# Side-chain changes in a minibinder against ribosome-binding factor A

Target, ribosome-binding factor A from Novosphingobium aromaticivorans: MAKQQTSPETRSVRLLKVGEQVRHILSELLARQEVHDDVLSAHTVSVTEVRMSPDLRHATVFIKALLGEDEDLVLKALRTNTAFFQREVAQRLRLKYAARLKFLADESFDVASKIETLLADPKVQRDLRDQESDG

Starting binder, 89 residues: SADAAYERHARAFRRLSDGELRQFARALRSPSEREIRRVRTDNPDARRYLRALLALLRDKSPEARRKFAFLRRFLNRLVARERARRARQ

This is the structural model for those sequences.
């Protein structure tokens, strides 16, 4: 082992940390109703993940409305207020550039039900009752 | 409900040790039968995921390959979210 290489995992941890900071800021703005939007005030909205571009100039913001209620309306309201969110994130993180935010629905909740079905499939479970590896 | 199912999966990853989570992340990044078998855990939910990944990988049918990719992508998402959660602490 003459030389250690920086792993892709190490670089992605940095982006994950910045994404978590953005997620936290957006969550606080929504929880404290600082955005002053009637739709956003009337709904419980979770920011579930923020994925940063490597240059930190773009952020994909995944959201989930409680029980999926009016999620398209919530997304529209978030998009209408994008300039507010971008300004607040830039101010609180003291970033050189205001990251551009893109709001998307978090499809992981719908996927999770399908995953439960997949994991319960007897074909999937039949051949590996105790795992060949010592897990 | 879909929310309850999601939370069960998210909770399973919250219960993994840092070492287990790292091993799981590595196996999902470059999945092979060898890498999946190298993950050591007593966590029953994690073992259930590993069993499913292995079964689908061994099946080799186009349907199993689609299911493998689907499961892998979902688990990668949860691993990434849990690692992000720990990084803010």
């Amino acid at each position: 082992m003459a030389k250690q290489q920086t792993s892709p995992e190490t670089r992605s941890v940095r982006l994950l940390k910045v994404g978590e900071q953005v997620r936290h800021i957006l969550s606080e703005l929504l929880a404290r109703q600082e955005v002053h939007d009637d739709v956003l005030s009337a709904h419980t909205v979770s920011v579930t993940e923020v994925r940063m571009s490597p240059d930190l100039r773009h952020a994909t913001v995944f959201i989930k409305a409680l029980l999926g209620e009016d999620e398209d309306l919530v997304l529209k309201a978030l998009r209408t207020n994008t300039a507010f969110f971008q300004r607040e994130v830039a101010q609180r993180l003291r970033l050189k550039y205001a990251a551009r935010l893109k709001f998307l629905a978090d499809e992981s909740f719908d996927v999770a039900s399908k995953i439960e079905t997949l994991l319960a499939d007897p074909k999937v479970q039949r051949d590996l009752r105790d795992q060949e590896s010592d897990g | 409900s879909a929310d309850a199912a999601y939370e069960r999966h998210a909770r399973a990853f919250r219960r993994l040790s840092d070492g287990e989570l790292r091993q799981f992340a590595r196996a999902l990044r470059s999945p092979s039968e060898r890498e999946i078998r190298r993950v050591r855990t007593d966590n029953p939910d994690a073992r259930r995921y590993l069993r499913a990944l292995l079964a689908l990988l061994r099946d080799k049918s186009p349907e199993a390959r689609r299911k493998f990719a689907f499961l892998r992508r979902f688990l990668n998402r949860l691993v990434a979210r849990e690692r992000a959660r720990r990084a803010r602490q």

The site centres on a largely helical stretch of the target from S108 to L128, which faces binder helices 1, 4 and 5. Helix 5 continues past target E49 and R51, on a strand, to another target helix carrying L16, K17 and E20.

All structures and outcomes here are computed, and none is measured in the laboratory. Each design is made from and compared with the reference, the best binder so far, initially the starting sequence. Changed residues always belong to the binder.

## 1. Y6->Q

Y6, in helix 1, rests against target S108, F109 and A112. Under Y6->Q, predicted affinity moves sharply downward. The binder can no longer be placed reliably, so its new contacts are unknown. A polar amide is probably a poor substitute for tyrosine on this patch.

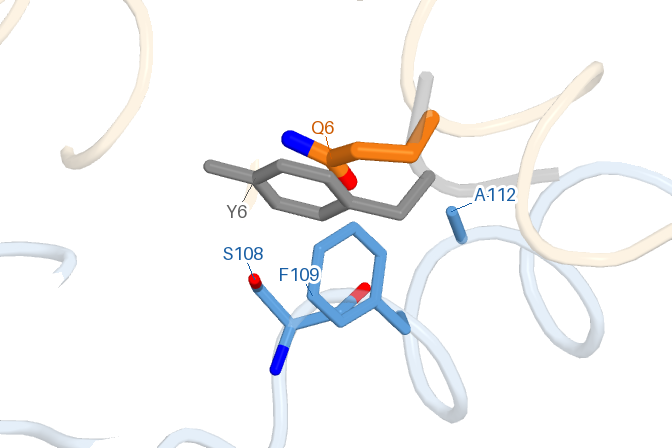
Y6->Q, with the old side chain in gray, the new one in orange, and target S108, F109 and A112 in blue. Here and below, any dashes link polar atoms that lie close in one sampled model; the text counts only contacts that most of the models share.

## 2. A87->L

A87, near the end of helix 5, touches target K17. The A87->L design is predicted to bind tighter than the reference and replaces it. Leucine keeps that contact and also reaches target L16, probably burying more nonpolar surface than a methyl group can.

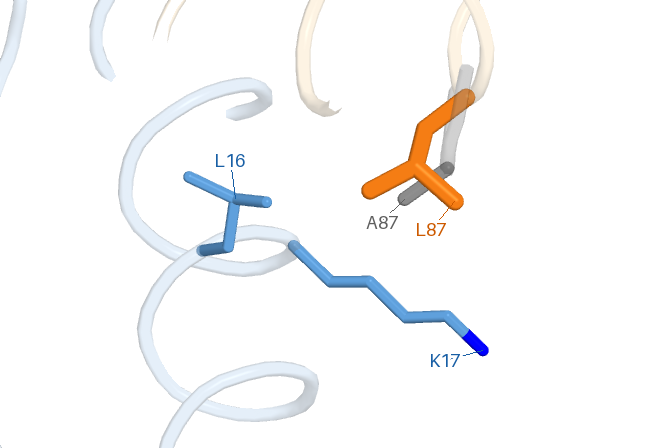
A87->L beside target L16 and K17.

## 3. Y6->M

In the new reference, Y6 contacts target S108 and F109. In silico, affinity declines with Y6->M. Methionine touches both residues as well as target A112, and binder A2 gains contact with target F109, so lost coverage does not explain the decline. A flexible chain may fit less precisely than tyrosine's rigid, hydroxyl-bearing ring.

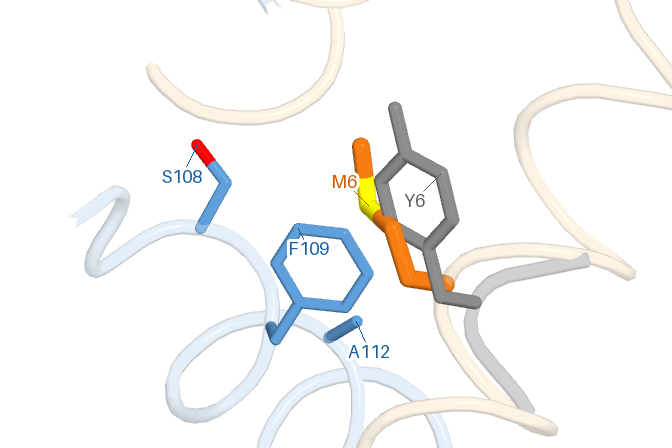
Y6->M with target S108, F109 and A112.

## 4. A80->R

A80, in helix 5, only grazes target L16. With A80->R, the binder outperforms the reference in the prediction, and the change is kept. Arginine forms a salt bridge with target E49 and lies against target R51. Attraction to the acid plausibly outweighs repulsion between the two arginines, although a new bridge from binder R83 to target E9 may also help.

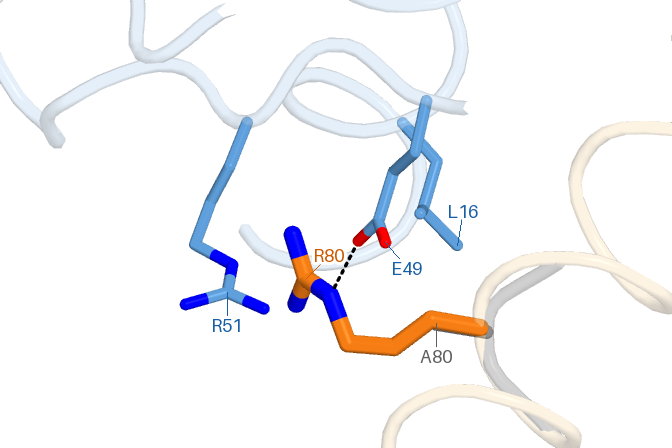
A80->R near target L16, E49 and R51.

## 5. F70->A

F70, in helix 5, covers target V111, K114 and I115. Under F70->A, computed affinity hardly moves, and the reference keeps F70. Alanine retains only a faint contact with target I115, while binder L56 now meets target L118. The ring appears dispensable despite its contacts, perhaps because neighbouring packing adjusts.

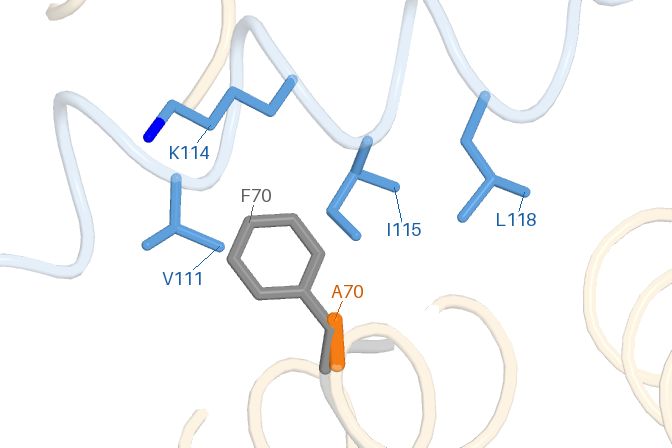
F70->A with target V111, K114, I115 and L118.

## 6. R40->D

R40 sits in a binder loop and has no lasting contact with the target. The R40->D design and the reference are predicted to bind about equally, so R40 stays. Aspartate also finds no partner, and the charge reversal is probably too remote to matter.

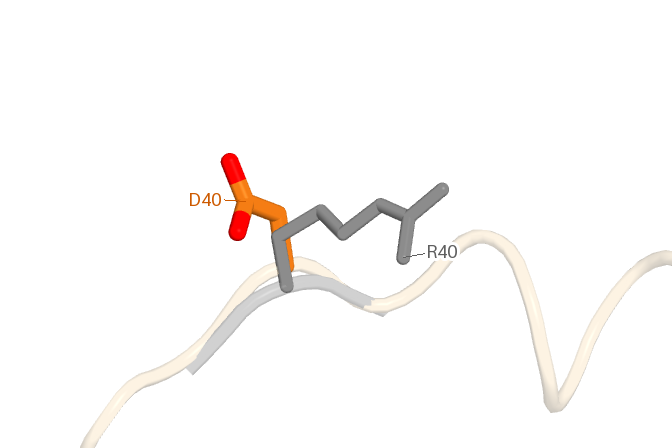
R40->D, with no target residue near enough to be drawn.

## 7. R81->E

R81, in helix 5, forms salt bridges with target E49 and D106. With R81->E, modelled affinity falls far below that of the reference. Glutamate holds no steady contact with the target. The likely cause is that both bridges vanish and a negative charge now faces an acidic patch.

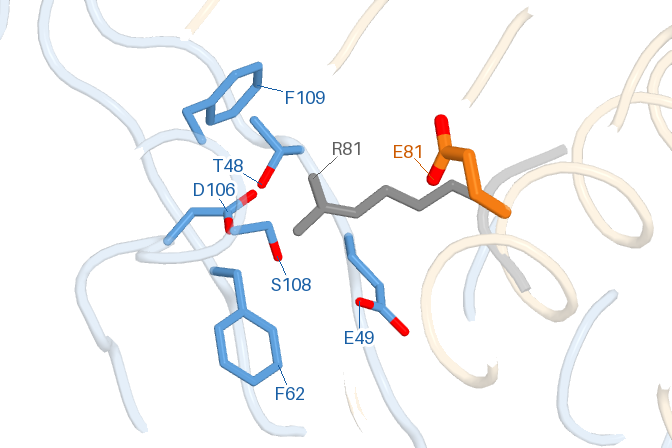
R81->E with target residues including T48, E49, D106 and S108.

## 8. R8->S

R8, in helix 1, pairs with target E116. With R8->S, the binder is predicted to perform like the reference, which is retained. Serine loses the salt bridge and gains nothing in its place. This charge pair seems to contribute little, as is common where water competes for both partners.

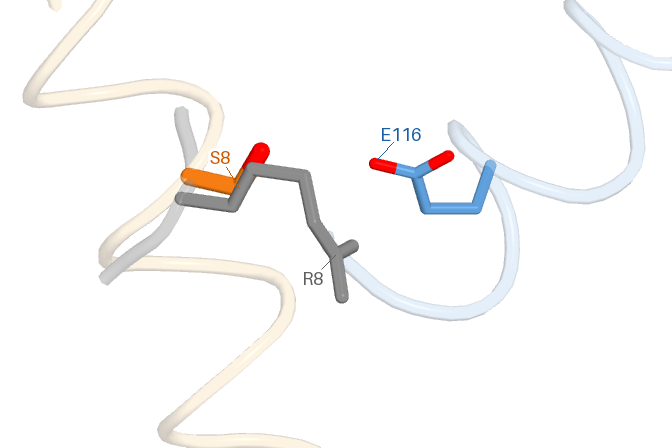
R8->S beside target E116.

## 9. D45->L and R88->L

D45, in helix 4, has no regular target partner, while R88, at the end of helix 5, bridges to target E20 but lies near the like-charged target R23. Under D45->L and R88->L together, predicted affinity moves upward, and this design becomes the reference.

L88 lies across target K17, E20, Q21 and H24, and L45 just brushes target L119. Elsewhere, binder D3 gains a hydrogen bond to the backbone of target L67. Broader packing and relief of repulsion at position 88 offer a plausible explanation, but neither change is tested alone, so the gain belongs to the pair.

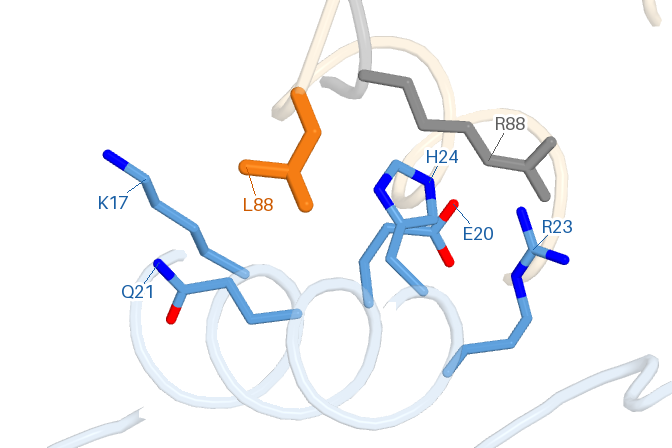
R88->L among target K17, E20, Q21, R23 and H24.

## 10. Y6->I

Y6 still leans on target S108 and F109. Against the reference, the Y6->I design is predicted to bind far more weakly. No dependable arrangement of the complex emerges. Hydrophobicity alone appears insufficient, and the short, branched isoleucine probably cannot reproduce tyrosine's shape or reach.

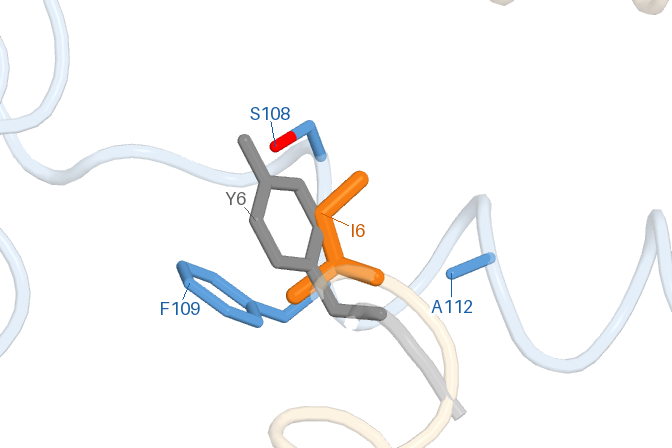
Y6->I with target S108, F109 and A112.

## 11. A84->E

A84, in helix 5, nestles against target L16 and E20. In silico, A84->E lowers affinity relative to the reference. Glutamate still touches target L16 and bridges to target R51, but it also approaches the negative target E49. That repulsion, with the cost of placing a larger, charged group beside a leucine, probably outweighs the new bridge.

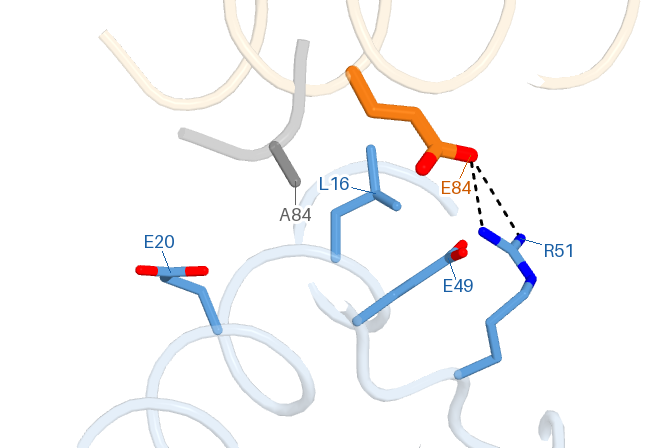
A84->E near target L16, E20, E49 and R51.

## 12. A55->M

A55, in helix 4, contacts target L128. With A55->M, the modelled binder performs like the reference, and the change is not kept. Methionine extends to target V124 and D127 as well. These added contacts at the edge of the site may only repay the cost of ordering a flexible chain.

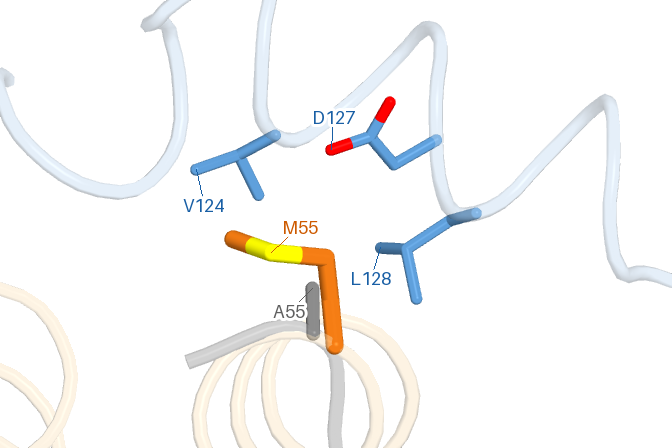
A55->M beside target V124, D127 and L128.

## 13. R81->N

R81 now lies along target T48 and E49, bridges to target E49 and D106, and hydrogen-bonds to target S108. Under R81->N, computed affinity moves downward. Asparagine touches target E49 and bonds to the backbone of target T48, but cannot form salt bridges. The loss is milder than with glutamate, which suggests that this patch prefers positive to neutral, and neutral to negative.

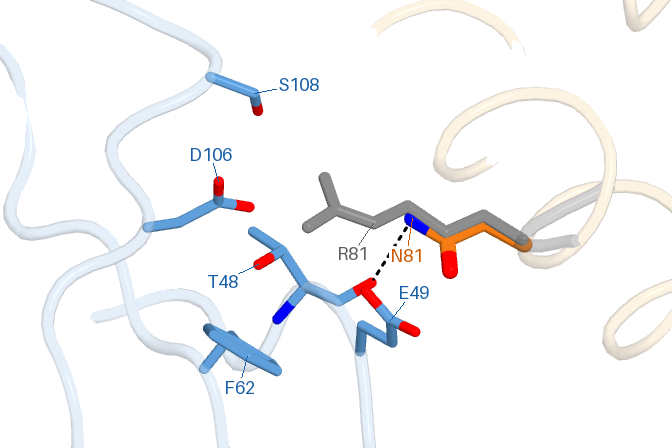
R81->N with target T48, E49, F62, D106 and S108.

## 14. F70->R

F70 remains against target V111, K114 and I115. The F70->R design is expected to bind much more weakly than the reference. Its placement is too uncertain to assign contacts. Since alanine is tolerated here, the likely problem is the introduction of a long, positive side chain beside two nonpolar residues and a lysine.

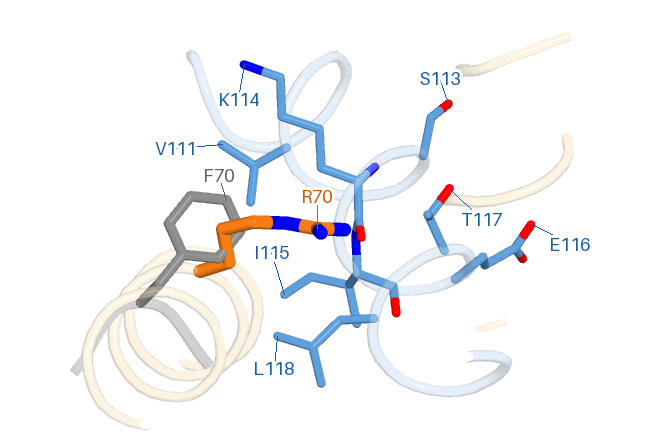
F70->R, overlaid on the earlier design's pose, with target residues including V111, K114 and I115.

## 15. R77->K

R77, in helix 5, sits close to the positive target R51. In silico, the affinity of the R77->K design is on par with the reference, which stands. Lysine presents the same charge to the same neighbour, so the local electrostatics probably change little.

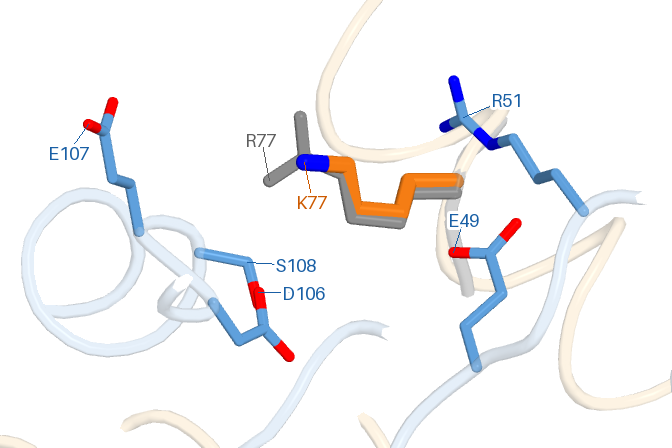
R77->K near target E49, R51, D106, E107 and S108.

## 16. Y6->F

Y6->F removes the hydroxyl from the ring that contacts target S108 and F109. The binder is predicted to underperform the reference by a wide margin. Phenylalanine keeps only target S108, while binder D3 loses target L67 and binder H9 loses target A112. The hydroxyl may help to position helix 1, but no hydrogen bond from it to the target is seen, so its role remains unclear.

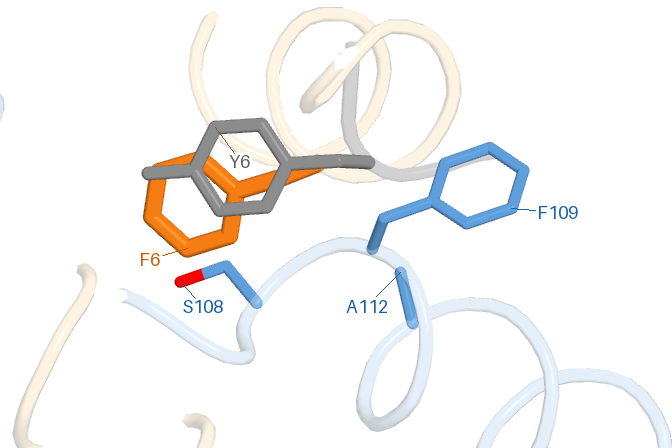
Y6->F with target S108, F109 and A112.

## 17. R85->K

R85, in helix 5, lies near the like-charged target R23. Under R85->K, predicted affinity stays about level, and R85 is retained. Lysine makes only glancing contact with target E20 and R23, suggesting that neither side chain contributes much.

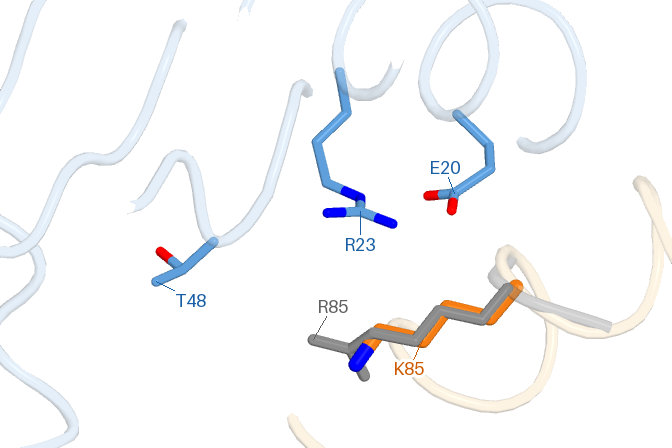
R85->K beside target E20, R23 and T48.

## 18. A2->P and A84->E

A2, at the start of helix 1, skims target F109, D110 and S113, while A84 contacts target L16 and E20. With A2->P and A84->E, the design is predicted to bind more weakly than the reference. Proline settles against target F109, and E84 again bridges to target R51 while approaching target E49. A84->E is unfavorable alone and probably accounts for the decline, which proline does not overcome.

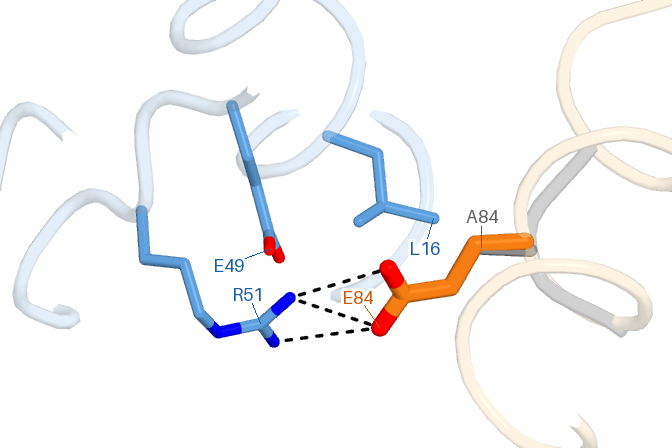
A84->E, with the old binder overlaid on the new pose, near target L16, E49 and R51.

## The final design

The best binder is design 9, which carries D45->L, A80->R, A87->L and R88->L. It is predicted to bind far better than the starting binder, and its interface is modelled with confidence.

Final sequence: SADAAYERHARAFRRLSDGELRQFARALRSPSEREIRRVRTDNPLARRYLRALLALLRDKSPEARRKFAFLRRFLNRLVRRERARRLLQ

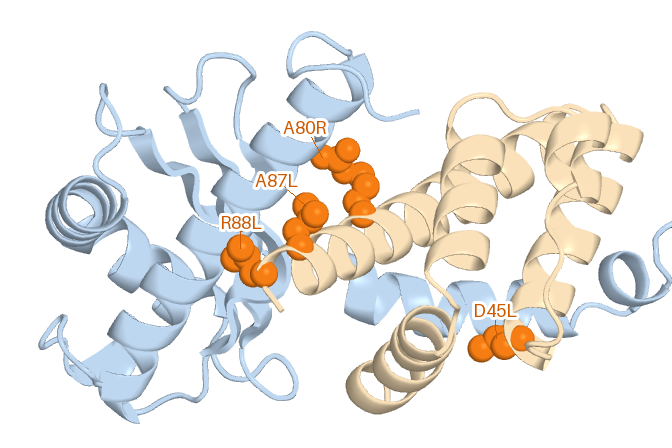
The final complex, with the target in pale blue, the binder in pale orange and side chains that differ from the start as orange spheres.

## What this target wants from a binder

The predictions favor two anchors: tyrosine at binder position 6, against target S108 and F109, and arginine at 81, between target E49 and D106. Every replacement tried at either is unfavorable, even phenylalanine for tyrosine.

They also favor nonpolar packing where helix 5 meets the target helix spanning V13 to H24, with alanine at 84, leucine at 87 and leucine at 88, the last supported only together with leucine at 45. Arginine is preferred to alanine at 80, although its bridge to target E49 is absent from the final model. Binder L71 and F74 cover target I115, but their importance is untested.

The changes tried at binder positions 8, 40, 55, 77 and 85 make little predicted difference, and position 70 accepts either phenylalanine or alanine. Beyond losing an anchor, the main thing the predictions disfavor is misplaced charge: arginine at 70, beside target V111, K114 and I115, or glutamate at 81 or 84, near target E49.